# Mutating a minibinder against a Bacillota thioesterase domain protein

The starting design was a 73-residue minibinder that laid two helices across the strands and loops of its target, a thioesterase domain-containing protein from unclassified Bacillota.

Target sequence: MIRQKPSTQQGGRSVSYREHLGMVIERRGSGESVVVLDADERHLNSSGIIHGGVIMSLADTAVGVAAQTLIDLETYRTVMAQLNTSFIKAAKPGRLVARGVVTSLGRRLAFGEAEVRQGDTLVAKASGVVYIQRRQPPAGPGSSQG

Starting binder: MDYRELFLELFKYFEENLDEDDESLDEVMNEAFSKFGKQYFGLEEDEFTDEQQEEMDQILAEFLPMYLQYKSQ

Computed backbone of the complex, before any changes:
Amino acid sequence: MIRQKPSTQQGGRSVSYREHLGMVIERRGSGESVVVLDADERHLNSSGIIHGGVIMSLADTAVGVAAQTLIDLETYRTVMAQLNTSFIKAAKPGRLVARGVVTSLGRRLAFGEAEVRQGDTLVAKASGVVYIQRRQPPAGPGSSQG
Amino acid sequence: MDYRELFLELFKYFEENLDEDDESLDEVMNEAFSKFGKQYFGLEEDEFTDEQQEEMDQILAEFLPMYLQYKSQ
């Protein structure tokens, strides 16, 4: 699922998962995206390289955002059904760039790819299948969705 | 609602109808939405209520990752 975790309430205002990690969408449109992260010591795994989960988060966001640029988000929402990530080289602190592209757009599915790079180094490649589902209309006042 | 039998039927349907390209997967998803929604609700897709639409979306959104994981093994 590409939906970010609910915001946490700790020490003040809530922050989103993307905001918490420090990811920024540098560019989006026409089935493409560029997502960046200036990774630091907070993003390391126990072995001192950038955590694979951070790399996966960049790829997931790049594919998901790219798909969303082609989808009427007033009517639909998206859910990542599958993200396949191949980790090619370790990354270290510094700028990471994920470039996402939609490779095929269907009625209920969007298919996309992403590459995560650090400079000229290819860190990871990913492919994703995004489910496109209709938003549920809001319930009347005071109701919750089941 | 017990989705176990429905998931088995969906599995069989995908195995019988899915080719290996992305367009085939989307087409089979659309056919499954209509076919199994009709079987389940007794209605044509354009007659589903918003709740029925969401239920079919939830069913297929849960099914698809499991199926794709199976195919990748």
């Amino acid at each position: 699922m590409i939906r970010q975790k609910p915001s946490t309430q700790q020490g003040g205002r809530s922050v989103s998962y993307r905001e918490h990690l420090g990811m920024v969408i540098e560019r989006r449109g026409s089935g493409e995206s560029v997502v960046v992260l200036d990774a630091d010591e907070r993003h390391l795994n126990s072995s001192g390289i950038i955590h694979g989960g951070v790399i996966m988060s960049l790829a997931d966001t790049a594919v998901g955002v790219a798909a969303q640029t082609l989808i009427d988000l007033e009517t639909y929402r998206t859910v990542m059904a599958q993200l396949n990530t191949s980790f090619i080289k370790a990354a270290k602190p510094g700028r990471l760039v994920a470039r996402g592209v939609v490779t095929s757009l269907g009625r209920r599915l969007a298919f996309g790819e992403a590459e995560v790079r650090q400079g000229d180094t290819l860190v990871a490649k990913a492919s994703g299948v995004v489910y496109i589902q209709r938003r549920q209309p809001p319930a009347g006042p005071g109701s919750s969705q089941g | 609602m017990d989705y176990r039998e429905l998931f088995l039927e969906l599995f069989k349907y995908f195995e019988e109808n899915l080719d290996e390209d992305d367009e085939s997967l989307d087409e089979v998803m659309n056919e499954a939405f209509s076919k199994f929604g009709k079987q389940y609700f007794g209605l044509e897709e354009d007659e589903f209520t918003d709740e029925q639409q969401e239920e079919m979306d939830q069913i297929l959104a849960e099914f698809l990752p499991m199926y794709l994981q199976y195919k990748s093994q």

All structures and binding effects here are computed estimates that await experimental testing.

On binder helix 2, L25 and M29 covered target L109, while D26 hydrogen-bonded to the target backbone at R107, R108 and L109. Binder E45, in a loop, formed salt bridges with target R107 and R108. Helix 3 gathered D57, L60 and A61 around target Y131, then continued past A81 to Q82 and V129. A script chose the mutations, applying each set to the running best.

## Step 1: A61E and L68F

Predicted affinity fell sharply with A61E and L68F. Binder A61 had rested against target Y131, and L68 against Q82 and V129. The variant could not be placed reliably, so buried charge at 61 and crowding at 68 are only possible explanations.

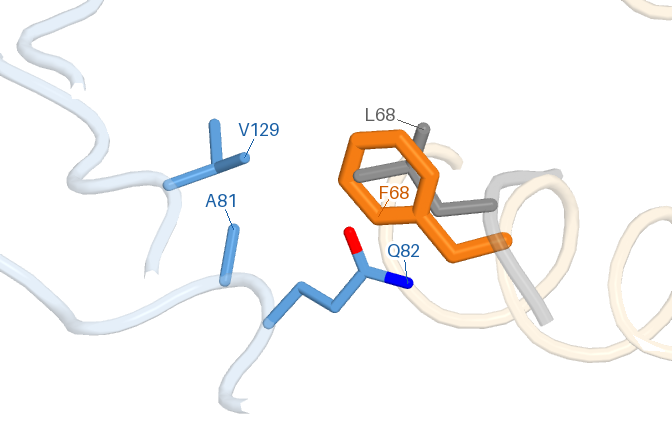
L68F near target A81, Q82 and V129, with the old side chain gray, the new one orange and target residues blue. Each close-up shows one of several predicted models, with close polar atoms joined by dashes; some don't hold up in repeat predictions, and the text doesn't count them.

## Step 2: D26W, M29Y and D57T

The D26W, M29Y, D57T variant was predicted to bind far more weakly than the running best, and its position was uncertain. Tryptophan cannot reproduce the hydrogen bonds that binder D26 accepted from the target backbone. However, M29 and D57 had both touched target Y131, so any of the three mutations could be responsible.

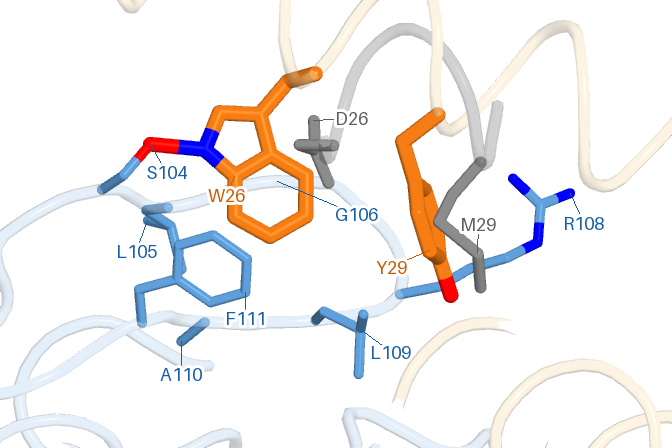
D26W and M29Y near target G106, R108, L109 and F111.

## Step 3: F33N and Q69L

With F33N and Q69L, the binder was a much weaker predicted hit. Binder F33 had lain against target R108, whereas Q69 only grazed Q82. Losing an aromatic partner for arginine may have mattered, but no dependable complex emerged to show it.

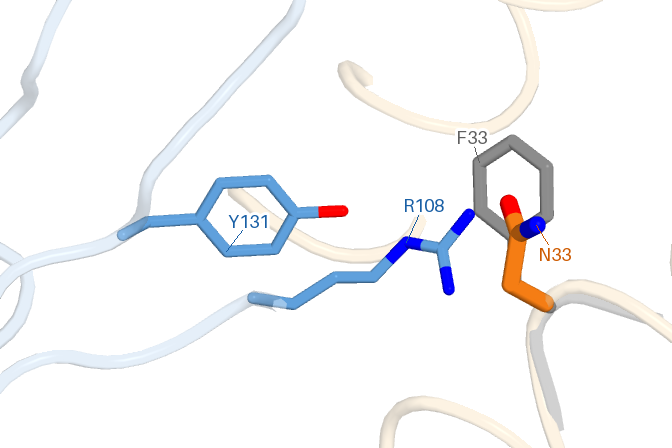
F33N, overlaid on the earlier pose, near target R108 and Y131.

## Step 4: D22G and Q69V

D22G and Q69V greatly decreased predicted affinity, leaving the binding geometry unresolved. Glycine removed the side chain that had met target F111 and may have loosened helix 2. The effect of valine at the marginal position 69 could not be separated.

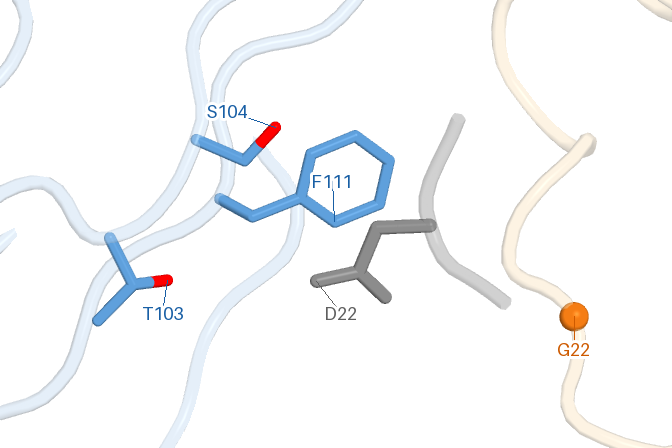
D22G, overlaid on the earlier pose, near target T103, S104 and F111.

## Step 5: L60M and A61F

Predicted affinity improved with L60M and A61F, and both were carried forward. Binder M60 kept leucine's contact with target Y131. Where alanine had reached only Y131, F61 also reached V79 and A81. Covering this nonpolar patch plausibly outweighed two losses: binder E54's hydrogen bond to target Q136 and binder L64's contact with L109.

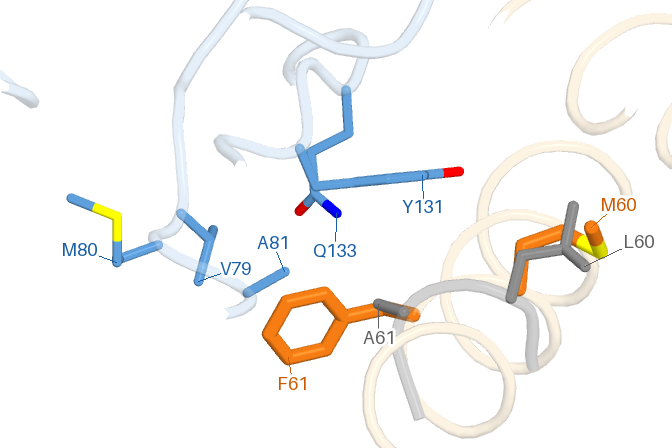
A61F and L60M near target V79, A81 and Y131.

## Step 6: D22P, V28A and P65V

The D22P, V28A, P65V variant bound more strongly in the prediction and became the running best. Binder P22 touched target S104 as well as F111, V65 kept the contact with A81, and position 28 stayed off the interface.

Elsewhere, binder D57 gained a hydrogen bond to the target R134 backbone, and L64 gained contacts with L109 and Y131. Proline often suits a helix's beginning but disrupts its interior, so both proline changes may have helped seat the binder.

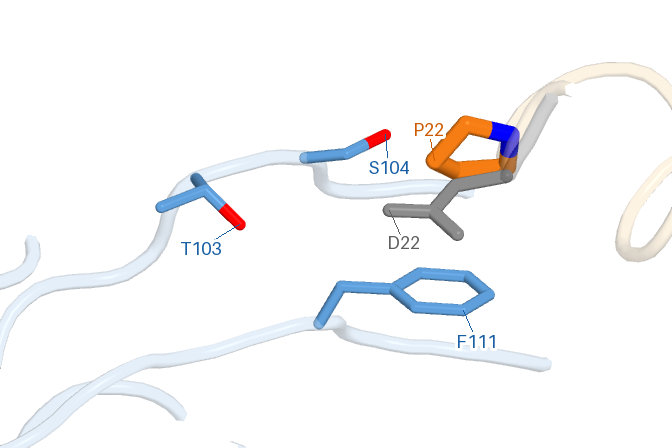
D22P near target T103, S104 and F111.

## Step 7: P22V, D57V and F61Y

P22V, D57V and F61Y gave a far weaker predicted hit, with no trustworthy placement. Valine could not make binder D57's side-chain hydrogen bonds. The other mutations replaced the proline beside target F111 and added a hydroxyl to the ring now covering target V79, M80, A81 and Y131, leaving several suspects.

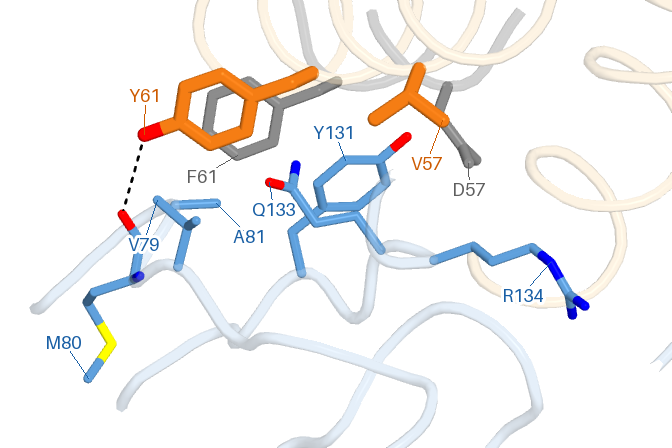
F61Y and D57V near target V79, M80, Y131 and R134.

## Step 8: D57N and V65W

D57N and V65W steeply lowered predicted affinity. Binder N57 still hydrogen-bonded to target Y131 but lost the R134 backbone, and W65 only brushed A81. Binder L68 gained a hydrogen bond to target Q82, while P22 left S104, Q53 left R134 and F61 left M80. Such scattered changes suggest that the binder had shifted.

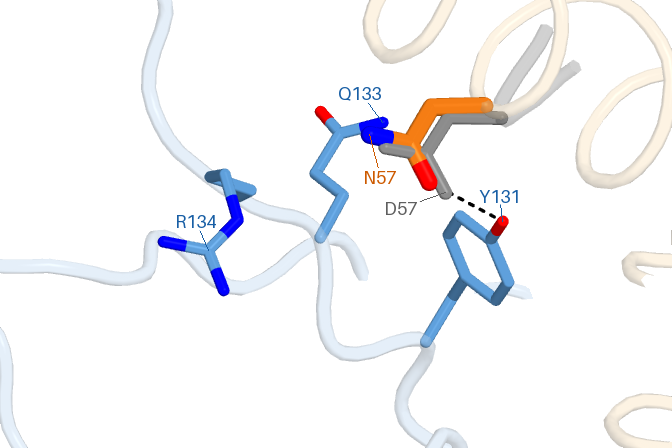
D57N near target Y131, Q133 and R134.

## Step 9: N30W, F33G and D57W

Predicted affinity was severely compromised by N30W, F33G and D57W, and the complex was not reliably modelled. Binder N30 had hydrogen-bonded to target R108, with F33 alongside. Replacing both, together with D57, probably disrupted anchors on each helix.

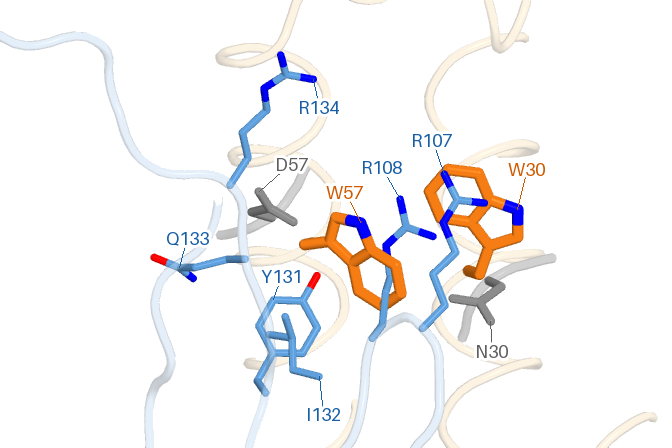
D57W and N30W, overlaid on the earlier pose, near target R107, R108, Y131 and R134.

## Step 10: D50E, F61M and Q69Y

The D50E, F61M, Q69Y variant was predicted to bind more weakly than the running best. Binder positions 50 and 69 kept their contacts, but M61 lost target M80 and A81, suggesting that a flexible chain covered the patch less well than a ring. Binder D57 also lost its bond to R134, and L64 lost L109 and Y131.

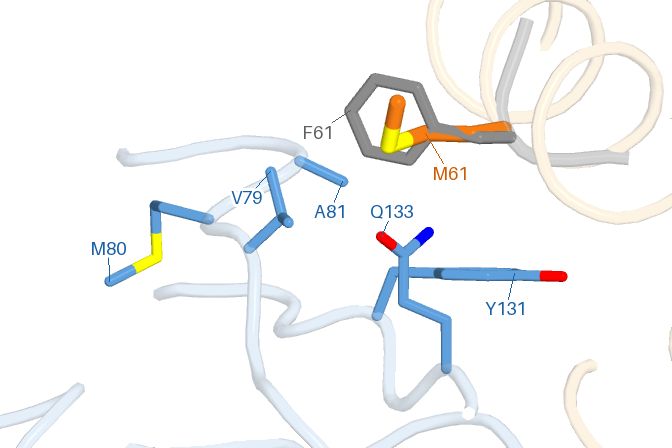
F61M near target V79, M80, A81 and Y131.

## Step 11: D19T and Y67W

With D19T and Y67W, the binder was a comparable predicted hit, and the running best stayed. Neither loop position 19 nor helix 3 position 67 held a steady target contact before or after, which probably explains the tolerance.

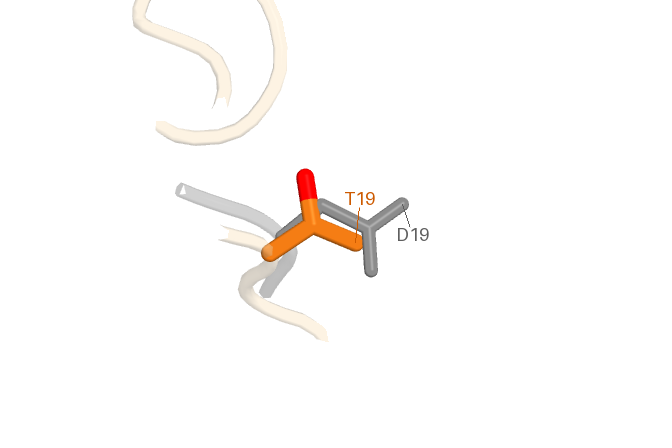
D19T, with no target residue close enough to draw.

## Step 12: L25V and Q53L

L25V and Q53L decreased predicted affinity. Binder V25 still met target L109 and F111, though valine has less reach. L53 only skimmed R134 and Q136, whereas glutamine had leaned against R134. Binder D57 lost its bond to the R134 backbone, so a looser fit there may have contributed.

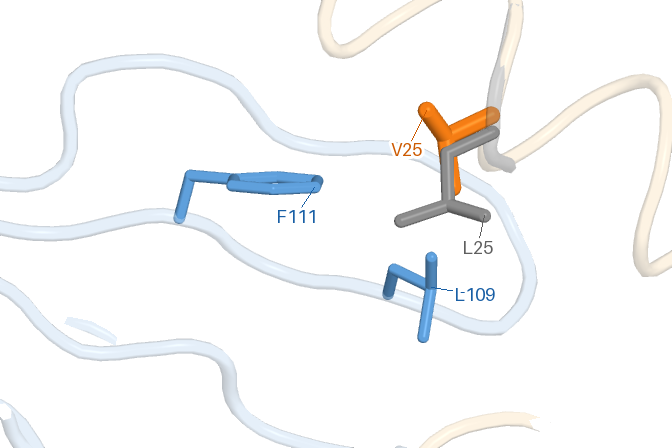
L25V near target L109 and F111.

## Step 13: L25H and M29R

Predicted affinity dropped heavily with L25H and M29R, and no convincing arrangement was found. Binder L25 and M29 had covered target L109, F111 and Y131. Polar replacements probably suited that surface poorly, and arginine also brought positive charge near target R108.

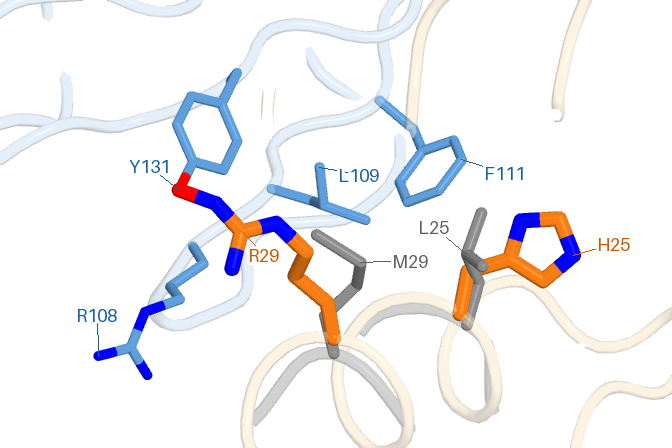
M29R and L25H near target R108, L109, F111 and Y131.

## Step 14: L18A and Q53I

The L18A, Q53I variant was predicted to bind more strongly, and both mutations were kept. Binder loop position 18 remained off the interface, while I53 lay against target R134 as glutamine had. Isoleucine may fit arginine's nonpolar stem well, but these contacts do not explain the gain.

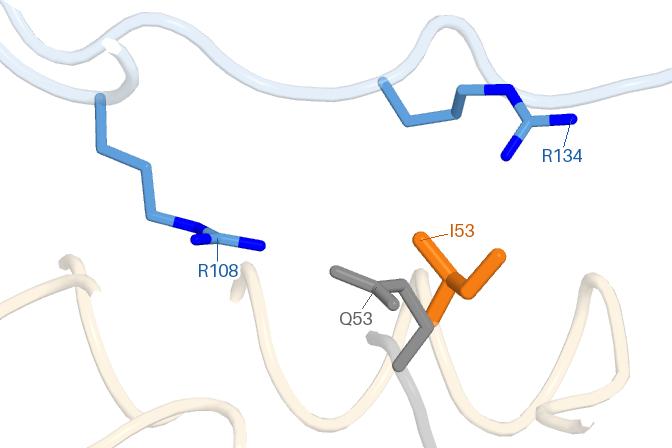
Q53I near target R108 and R134.

## Step 15: E51K and L64W

E51K and L64W produced a much weaker predicted hit. Binder position 51 made no lasting target contact in either form. W64 kept target L109 but traded A81 and Y131 for V129. Although binder M29 gained R108, L25 lost L109 and F61 lost M80, as if the large ring had displaced its neighbours.

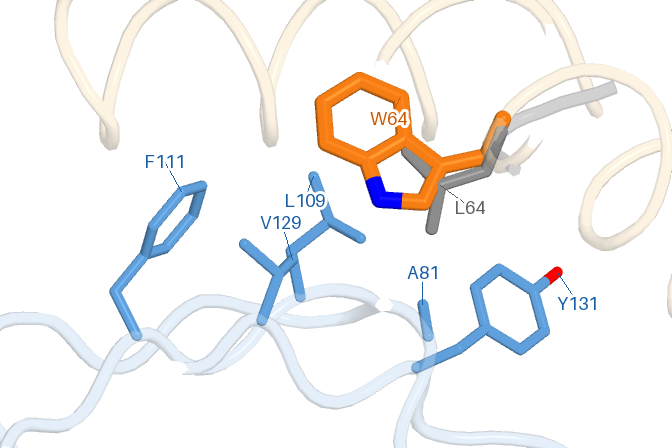
L64W near target A81, L109, V129 and Y131.

## Step 16: E45L and L64W

E45L and L64W greatly reduced predicted affinity. Binder L45 could not form the salt bridges to target R107 and R108, and W64 made the same trade as before. Binder M29, N30 and D57 gained interactions with R108, but L25 and D26 lost contact with L109, and I53 with R134. Two large drops with different partners implicate L64W, leaving the cost of E45L uncertain.

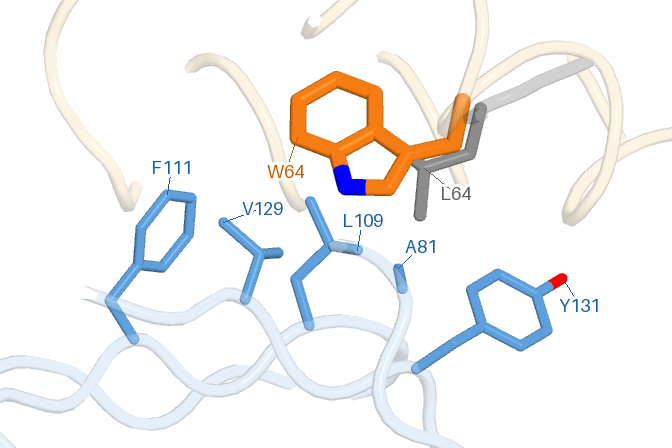
L64W near target L109, F111, V129 and Y131.

## Step 17: E54D and F61Y

Predicted affinity declined with E54D and F61Y. Binder D54 gained a hydrogen bond to target Q136, Y61 gained one to the M80 backbone, and M29 and N30 gained contact with R108. However, binder E45 lost both salt bridges and D57 lost its bond to R134. The new bonds apparently did not repay those losses.

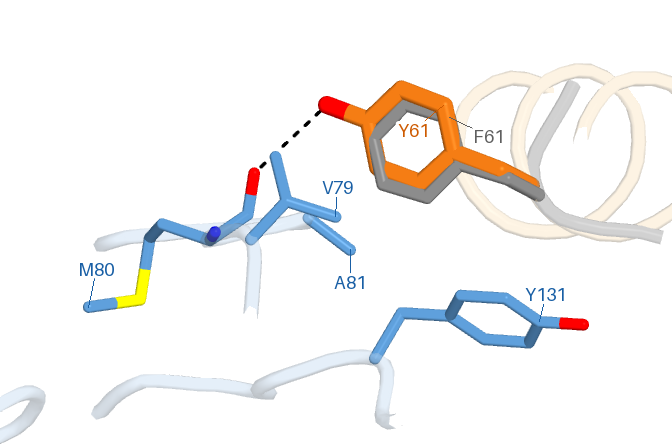
F61Y near target V79, M80, A81 and Y131.

## The final design

The best design came from step 14 and carried L18A, D22P, V28A, Q53I, L60M, A61F and P65V. It was predicted to bind far better than the start, through a confidently modelled interface that included a salt bridge from binder D50 to target R134.

Final binder: MDYRELFLELFKYFEENADEDPESLDEAMNEAFSKFGKQYFGLEEDEFTDEQIEEMDQIMFEFLVMYLQYKSQ

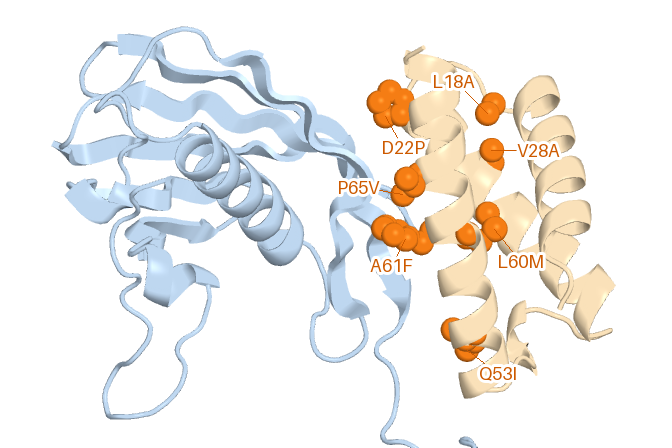
The final complex, with the target pale blue, the binder pale orange and side chains that differ from the start as orange spheres.

## What this target wants

The predictions favor a closely fitted nonpolar centre: binder L25 and M29 over target L109, M60 and L64 against Y131, and phenylalanine at 61 across V79, M80 and A81. Around it, they favor proline at 22, isoleucine at 53, valine at 65 and leucine at 68.

They also favor keeping polar anchors. Binder D26, N30 and E45 engaged the target's R107–R108 loop, helped by aromatic F33. Binder D57 held target Y131 and the R134 backbone, and every variant that replaced it fared far worse.

The predictions argue against tryptophan at 64, charged side chains in the nonpolar centre, and new hydrogen bonds that cost existing anchors. Because mutations always came in groups, each single-residue preference remains an inference.